The target is pyrimidine/purine nucleoside phosphorylase from Nitrosomonadales.

Target sequence: MSDRIDNVSVGKKANVFFDGKCVSHSVFFPDGSRKTVGVVLPHSKLTFNVGTPELMEISGGTCQVRIAGESGFKTYAEGSSFSVAANGSFDIHTDADAVHYVCSFG

Starting antibody Fv, with heavy (HC) and light (LC) chains each numbered sequentially: VH: QVQLQQPGAELVRPGASVKLSCKASGYTFDEYNINWFKQRPDQGLEWIGRIIIVYNTVHYNQKFKDKAILTVDRSSSTAYMQLSSLTSEDSAVYYCTRDQEGAHIKIDLGYWGQGTSVTVSS VL: DVVMTQTPLSLPVSLGDQASISCRSSQTVVNELGYSDLHWYLQKPGQSPKLLIYKVSYRVSGVPDRFSGSGSGTDFTLKISRVEAEDLGVYFCSQDDKGRYTFGGGTKLEIK

Structure prediction before any mutation:
């Protein structure tokens, strides 16, 4: 797994959520698809709602995630991922370290 | 609020060309692709093509490759489709649509213009 | 191209009836995340198509729960449990395998 995404266009204006506790940039691929690359700041407890399905790949740090409809929180560290179904939601909690991610939509 | 504005009607003669417009507002224009569809009366919808605005590249349905040209003007947030060598088979309603999803927090519902009715008559 | 076959072409009903519309694809339409890219639209006269259900079974916000979608593989169904006057119009199924869209021929839901 590469530390970089190559051959993309990057949106200069960031996506800012929850007063800056989560920040991401959109990246655009030549085939017309899009992902976001983002960070959840330390000591954050955030709830996200989604429309279309999302795949969240953790690229740095460790977080606790509770996906709506599943029991309890689970730990996701660098190299792990979780999926959120259409119209779903998830809670994400971070501790001392920021959590880095790539989000795919589909 | 997201809007895609299209003129209501175009009356054109056989053999001519027409350039249809689709003016977008309410979002960052080049972050989303624009698709075009054709609908003839009592017929299903046909996909004409998609312009990937960030890269200024177009993917066409092979059926329409010699019929349609998709372009954009980023400064006016407007997508265009030029149809050439018009025949009665080109008489239809043409729609533009936005097909990409928004960020995590908000559901993106897909947005359609109101359509432009093109009538080709002698 | 993926061919979408929709039946029936015309569906006369009385208000309050249950309606069922079938859509069959010539191949599976599963995307890279494992969801079927099968969608349902309603088009009323003089209007653009409006998305009702996406990815087989997910209702768009504001769509009444009397609309339900189901199916898997290549066979999909839209059901309306109790038809109301506002439900009349032409229904289309669609798919967008690898960004290439195709539509069913439509089903006209109309009063007997």
């Amino acid at each position: 797994m590469s530390d970089r995404i190559d051959n993309v266009s990057v949106g200069k204006k960031a996506n800012v959520f929850f007063d800056g506790k989560c920040v991401s940039h959109s990246v655009f691929f030549p085939d017309g698809s899009r992902k976001t690359v983002g960070v959840v700041l330390p000591h954050s407890k955030l709830t996200f709602n989604v429309g279309t399905p999302e795949l969240m790949e953790i690229s740095g740090g460790t977080c606790q995630v509770r996906i709506a409809g599943e029991s309890g929180f689970k730990t996701y560290a660098e190299g792990s991922s979780f999926s959120v179904a259409a119209n779903g939601s998830f809670d994400i909690h971070t501790d001392a370290d920021a959590v880095h991610y790539v989000c795919s939509f589909g | 609020q997201v809007q895609l504005q299209q003129p209501g009607a175009e009356l054109v003669r056989p053999g001519a060309s027409v350039k249809l417009s689709c003016k977008a507002s309410g979002y960052t224009f080049d972050e989303y692709n624009i698709n075009w569809f054709k609908q003839r009366p009592d017929q299903g919808l046909e996909w004409i093509g998609r312009i990937i605005i960030v890269y200024n590249t177009v993917h066409y349905n092979q059926k329409f490759k010699d019929k349609a040209i998709l372009t954009v003007d980023r400064s006016s947030s407007t997508a265009y489709m030029q149809l050439s060598s018009l025949t009665s088979e080109d008489s239809a309603v043409y729609y533009c649509t936005r097909d990409q999803e928004g960020a995590h927090i908000k559901i993106d519902l897909g947005y359609w213009g109101q359509g432009t009715s093109v009538t080709v008559s002698s | 191209d993926v061919v979408m076959t929709q039946t029936p072409l015309s569906l006369p009903v009385s208000l309050g009836d249950q309606a069922s519309i079938s859509c069959r694809s010539s191949q599976t339409v599963v995307n890279e995340l494992g969801y079927s890219d099968l969608h349902w639209y309603l088009q009323k006269p003089g209007q653009s198509p409006k998305l009702l259900i996406y990815k087989v079974s997910y209702r768009v916000s504001g769509v009444p729960d009397r609309f339900s979608g189901s199916g898997s593989g290549t066979d999909f169904t839209l059901k309306i449990s109790r038809v109301e006057a506002e439900d009349l119009g032409v229904y289309f199924c669609s798919q967008d395998d690898k960004g290439r869209y195709t539509f069913g021929g439509g089903t006209k839901l109309e009063i007997k």

All structures and binding effects described here are predicted by computation, and none is measured.

## Candidate 1

In HC Glu101Gln + LC Leu33Phe, the original glutamate grazes target Arg34 and Thr52, while the leucine rests on Leu55, Phe105 and Gly106. The candidate is predicted to bind more tightly and becomes the template. Gln101 packs against target Ser33 and Arg34, Phe33 additionally covers Pro53, Glu54 and Ser104, and LC Tyr35 gains a hydrogen bond to the Ala86 backbone. The broad ring plausibly fills this surface better, although either mutation could contribute.

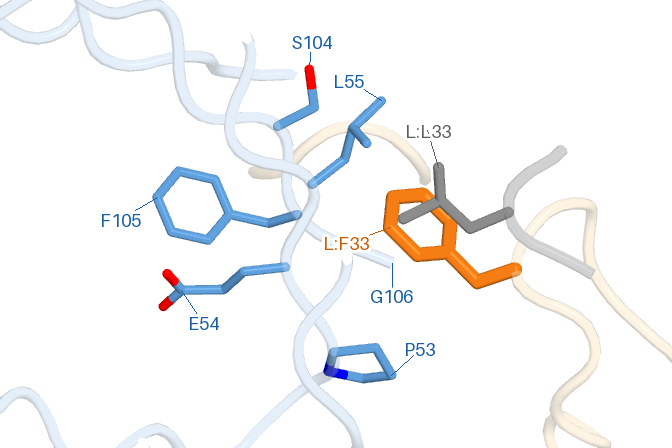
LC Leu33Phe (old side chain gray, new orange) beside target Pro53 to Leu55 and Ser104 to Gly106 (blue). Dashes in these pictures mark polar contacts in a single prediction; the text counts only contacts that most of the models share.

## Candidate 2

LC Phe33Arg + LC Lys55His replaces that ring and a lysine that touches target Thr52 and Pro53 and hydrogen-bonds to the Gly106 backbone. These swaps give a weaker predicted binder. Arg33 only brushes Ser104 and Gly106, and His55 finds no stable partner. Arginine probably suits the largely nonpolar patch poorly, and histidine may lack lysine's reach.

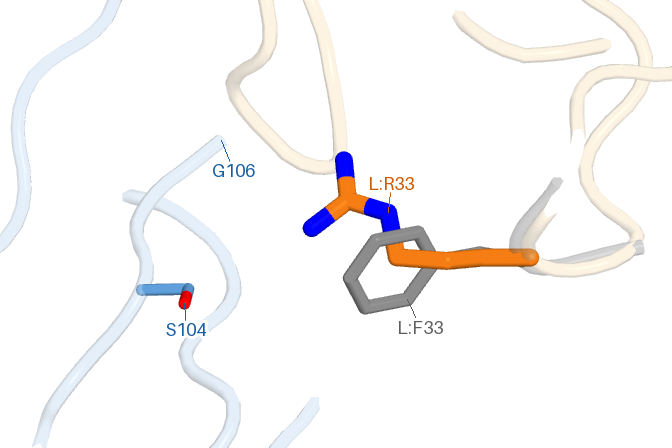
LC Phe33Arg near target Ser104 and Gly106, with the old binder overlaid on the new pose.

## Candidate 3

HC Ile52Glu + HC Lys106Met alters an isoleucine lying against target Asp31 and Gly32 and a lysine without lasting contacts. The pair is expected to weaken binding greatly. No reliable pose emerges, so repulsion between Glu52 and target Asp31 remains only a plausible explanation.

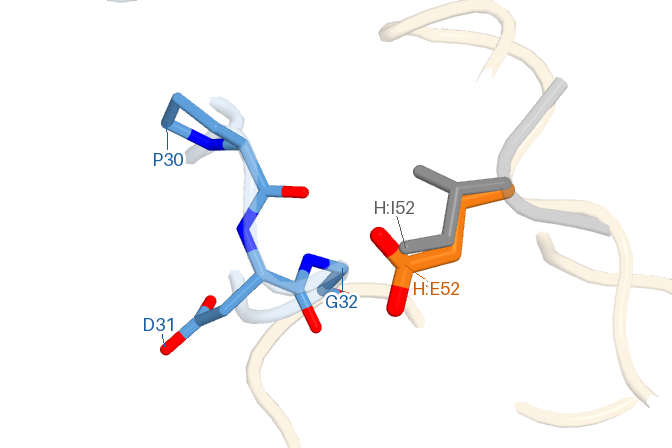
HC Ile52Glu overlaid on the earlier pose, beside target Pro30, Asp31 and Gly32.

## Candidate 4

HC Tyr55Phe + LC Phe33Leu restores the leucine and alters a tyrosine that packs on target Phe28 to Pro30 and hydrogen-bonds to the Ser9 and Phe28 backbones. Predicted recognition is far poorer than in the template. Phe55 still packs but, lacking a hydroxyl, loses both bonds. Leu33 gives up target Glu54 and Ser104, and LC Tyr35 releases Ala86. Losses on both chains may matter.

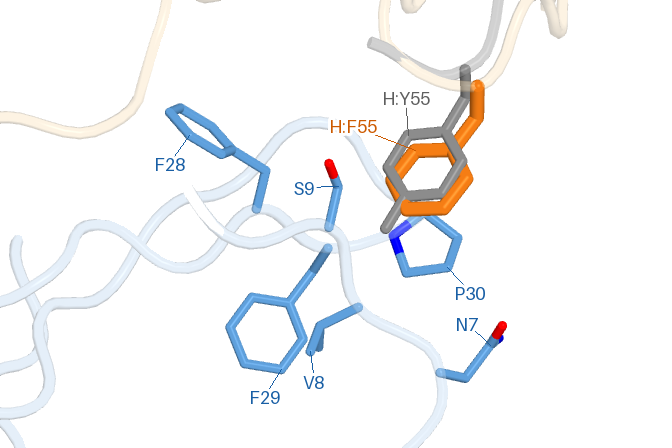
HC Tyr55Phe among target Asn7 to Ser9 and Phe28 to Pro30.

## Candidate 5

HC Lys106Glu + HC Leu109Phe changes two CDR-H3 residues, neither in steady contact with the target. The candidate is modelled to bind more tightly and becomes the template. Glu106 just reaches target Gly51, Phe109 makes no persistent contact, and HC Ile107 gains packing on Gly51. These small changes hardly explain the gain, which may reflect a better-positioned loop.

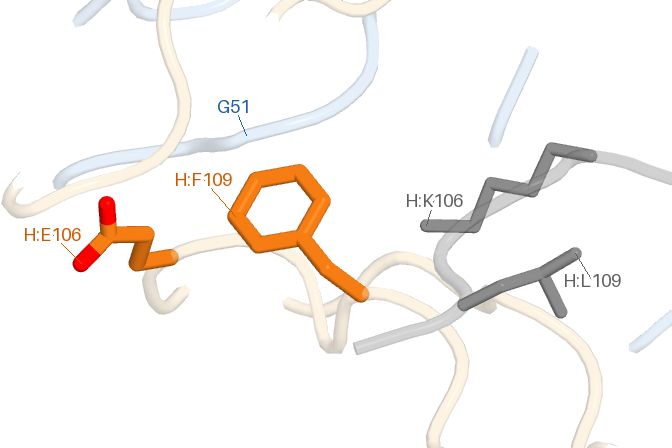
HC Lys106Glu + HC Leu109Phe near target Gly51, with the old binder overlaid on the new pose.

## Candidate 6

In HC Gln101Trp + LC Tyr58Trp, the glutamine now only skims target Arg34, and the tyrosine lies on Ala86 and Asn87. With both tryptophans, the antibody ends up a weaker predicted binder. Trp101 packs on target Thr52 and bonds to Arg34 through its own backbone, while Trp58 adds Ala85. However, LC Tyr35 and LC Lys55 lose some packing, suggesting that the bulky rings displace useful neighbors.

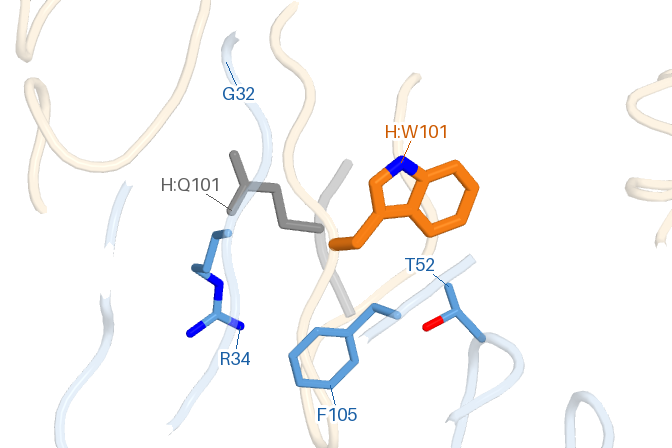
HC Gln101Trp with target Gly32, Arg34, Thr52 and Phe105.

## Candidate 7

HC Ala103Asp + LC Phe33Leu replaces an alanine lightly touching target Val50, Glu54 and Phe105, along with the ring spanning Pro53 to Leu55 and Ser104 to Gly106. A large loss of binding is expected. Asp103 and HC Ile105 both meet target Phe17, but Leu33 retains only Leu55, Phe105 and Gly106, and LC Tyr35 again leaves Ala86. The recurring pattern implicates the leucine without isolating it.

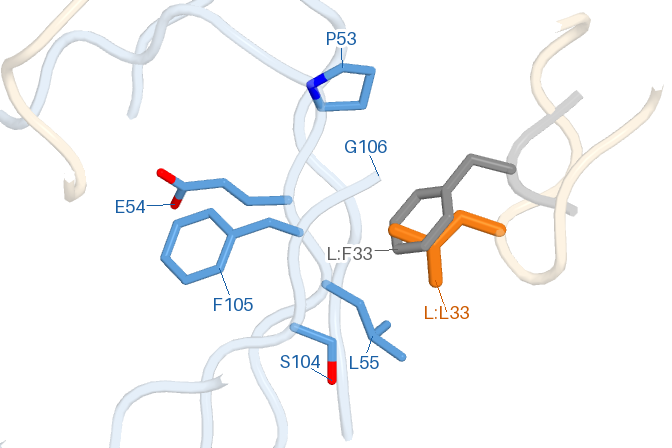
LC Phe33Leu against target Pro53 to Leu55 and Ser104 to Gly106.

## Candidate 8

HC Ile105Val + LC Phe33Leu pairs the same reversion with shortening an isoleucine whose backbone hydrogen-bonds to that of target Asn49. Computed recognition falls far below the template's. Val105 has no stable contact, Leu33 holds only target Leu55 and Gly106, and LC Tyr35 loses Ala86. The Phe33 ring appears to help seat the neighboring tyrosine.

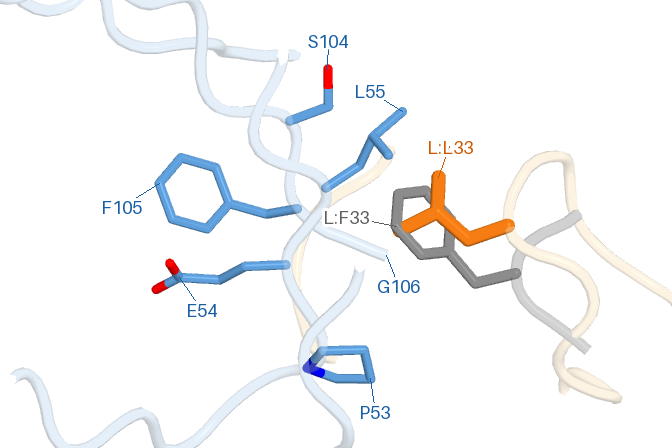
LC Phe33Leu beside target Pro53 to Leu55 and Ser104 to Gly106.

## Candidate 9

HC Asn33Asp + LC Asn31Asp alters asparagines that hydrogen-bond to the backbones of target Gly32 and Gly106, respectively. The candidate is predicted to bind far more loosely, and no pose can be assigned with confidence. Aspartate cannot donate a hydrogen bond as asparagine does, and its charge may be unwelcome near target Asp31 or the end of the target chain.

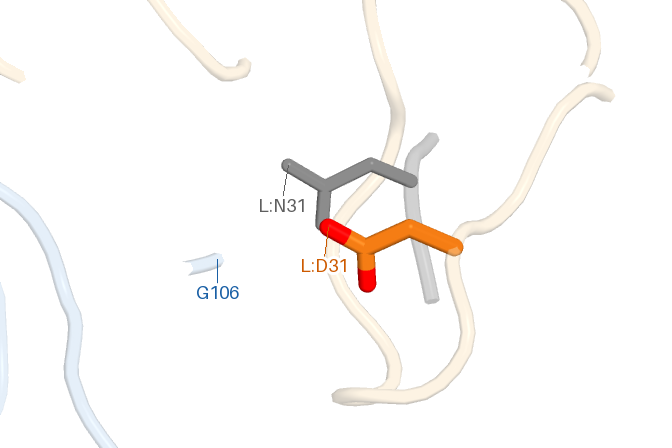
LC Asn31Asp with target Gly106.

## Candidate 10

HC Ile52Ser + HC Ile105Trp replaces the isoleucines that contact target Asp31 and Gly32 and the Asn49 backbone, respectively. The swaps yield a much weaker predicted binder. Ser52 loses contact, Trp105 trades the backbone bond for packing on target Phe17, and LC Asn31 no longer bonds to Gly106. Together with Glu52, this suggests that HC position 52 favors nonpolar bulk, though neither mutation is tested alone.

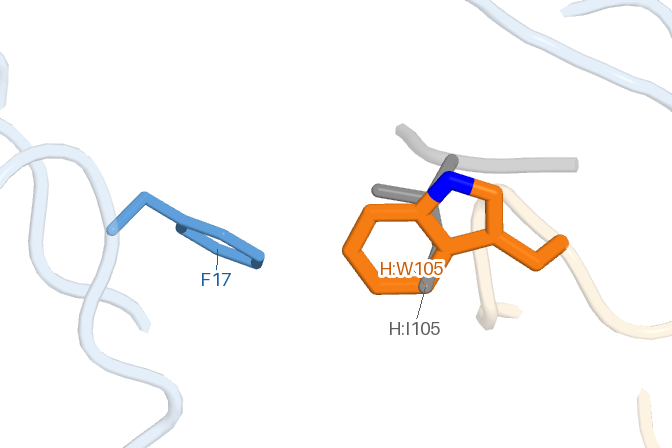
HC Ile105Trp near target Phe17, with the old binder overlaid on the new pose.

## Candidate 11

In LC Tyr54Leu + LC Tyr58His, the framework residue Tyr54 packs on target Gly51 and bonds to its backbone, while Tyr58 covers Ala86 and Asn87. The mutations are expected to weaken binding sharply. Leu54 merely grazes target Thr52, and His58 barely reaches Asn87. LC Phe33 and LC Tyr35 also lose contacts, so these tyrosines probably brace the wider light-chain interface.

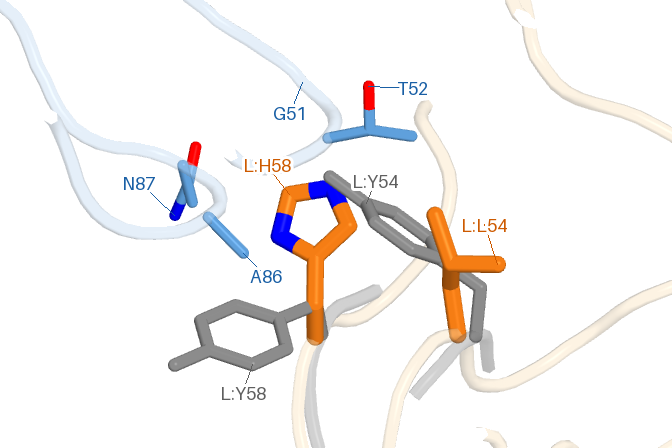
LC Tyr54Leu + LC Tyr58His with target Gly51, Thr52, Ala86 and Asn87.

## Candidate 12

HC Glu31Gly + LC Tyr58Phe removes a side chain resting on target Phe28 and the hydroxyl of the tyrosine over Ala86 and Asn87. Predicted recognition is much poorer than in the template. Phe58 keeps both contacts, whereas Gly31 scarcely touches Phe28. Lost packing or added CDR-H1 flexibility is the likelier cause, though the hydroxyl may also matter.

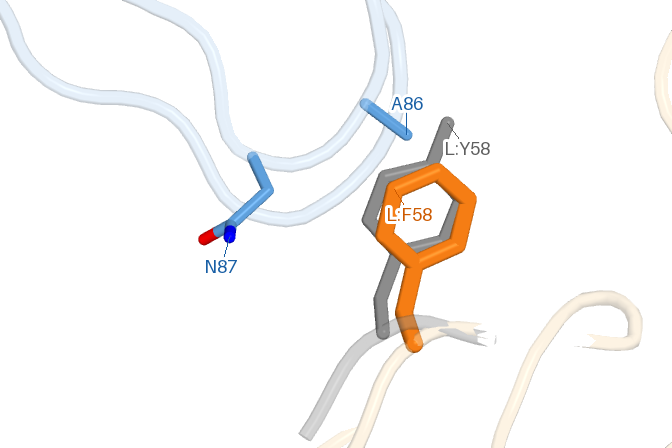
LC Tyr58Phe against target Ala86 and Asn87.

## Candidate 13

HC Glu31Phe + HC Ala103Asp changes the glutamate on target Phe28 and the alanine skimming Val50, Glu54 and Phe105. The candidate is computed to bind more tightly and becomes the template. Phe31 packs on target Gly11 and Phe28, while Asp103 makes light contacts that include Phe17, Arg34 and Thr36. HC Tyr55 gains a bond to Ser9, HC His104 reaches Tyr101, and HC Ile105 meets Phe17. Aromatic packing and attraction to Arg34 may both help. Asp103 is evidently tolerated here, strengthening the case against Leu33 in candidate 7.

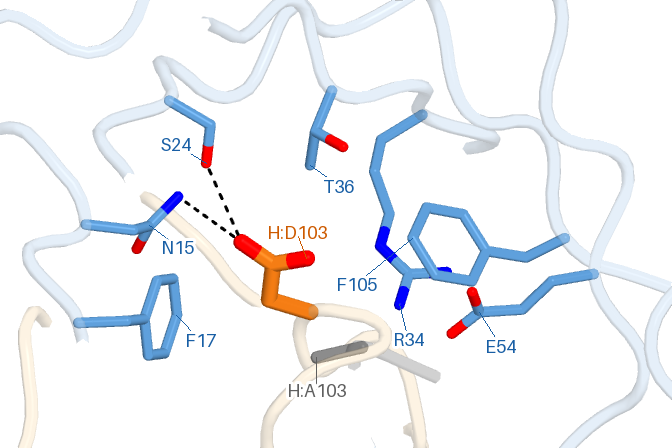
HC Ala103Asp among target Asn15, Phe17, Arg34, Thr36, Glu54 and Phe105.

## Candidate 14

HC Ile105Gly + LC Val29Leu alters an isoleucine now packed on target Phe17 and Phe48 and a valine with no steady contact. With these swaps, predicted binding roughly equals that of the template, which is retained. Gly105 bonds to the target Asn49 backbone, HC Asp103 bonds to Thr36, and Leu29 stays uninvolved. The new bonds may offset the lost packing, implying that the Ile105 side chain is dispensable here.

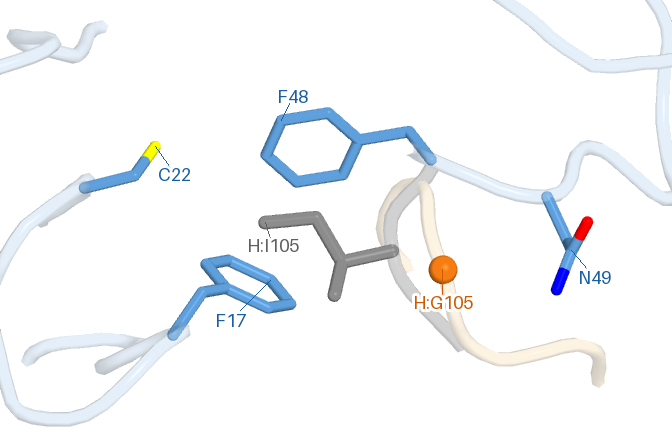
HC Ile105Gly near target Phe17, Cys22, Phe48 and Asn49.

## Candidate 15

HC Asp103Ala + HC Phe109Leu reverts the aspartate lightly touching target Arg34 and its surroundings, and the phenylalanine that now packs on Gly51. This is expected to weaken binding, so the template stands. Ala103 packs on target Phe17, Leu109 has no lasting contact, and HC His104 loses its backbone bond to Glu54. One or both of the replaced residues probably help position CDR-H3.

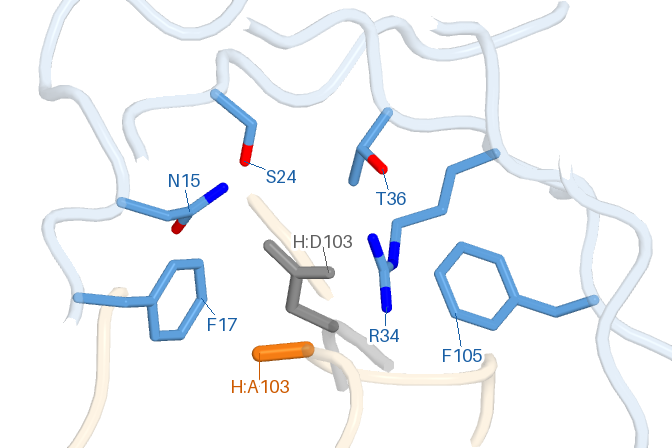
HC Asp103Ala with target Asn15, Phe17, Arg34, Thr36 and Phe105.

## What the predictions favor

Candidate 13 is the best design overall, with a confidently modelled interface and far better predicted binding than the starting antibody. It carries HC Glu31Phe + HC Glu101Gln + HC Ala103Asp + HC Lys106Glu + HC Leu109Phe + LC Leu33Phe.

Final sequence: VH: QVQLQQPGAELVRPGASVKLSCKASGYTFDFYNINWFKQRPDQGLEWIGRIIIVYNTVHYNQKFKDKAILTVDRSSSTAYMQLSSLTSEDSAVYYCTRDQQGDHIEIDFGYWGQGTSVTVSS VL: DVVMTQTPLSLPVSLGDQASISCRSSQTVVNEFGYSDLHWYLQKPGQSPKLLIYKVSYRVSGVPDRFSGSGSGTDFTLKISRVEAEDLGVYFCSQDDKGRYTFGGGTKLEIK

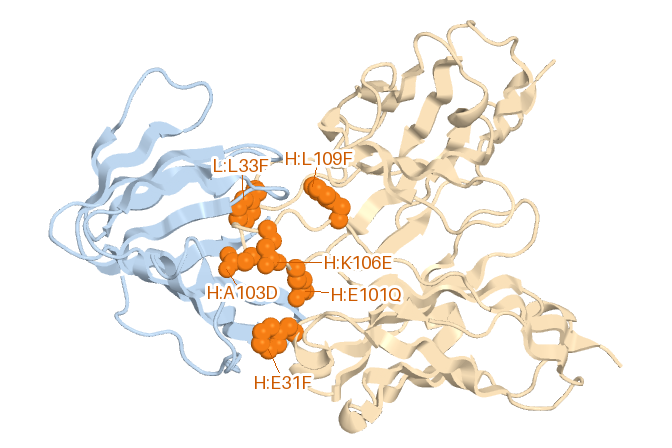
The final complex, with the target pale blue, the binder pale orange and side chains differing from the start as orange spheres.

The predictions favor aromatic rings on the target's exposed surfaces: LC Phe33 across Pro53, Leu55 and Phe105, HC Phe31 on Phe28, and LC Tyr35, Tyr54 and Tyr58 around Gly51, Ala86 and Asn87. They also favor hydrogen-bond donors facing the target backbone, namely HC Asn33, HC Tyr55, LC Asn31 and LC Lys55, along with nonpolar bulk at HC Ile52. In CDR-H3, Gln101, Asp103, Glu106 and Phe109 accompany the gains, and His104, never varied, packs among target Phe48, Tyr101 and Phe105. HC position 105 appears more forgiving.

Because mutations come in pairs, individual effects remain inferences. The predictions nevertheless argue against leucine or arginine at LC position 33, shrinking the contacting tyrosines or HC residue 31, placing tryptophans together at HC 101 and LC 58, and substituting acids for HC Ile52 or the two bonding asparagines.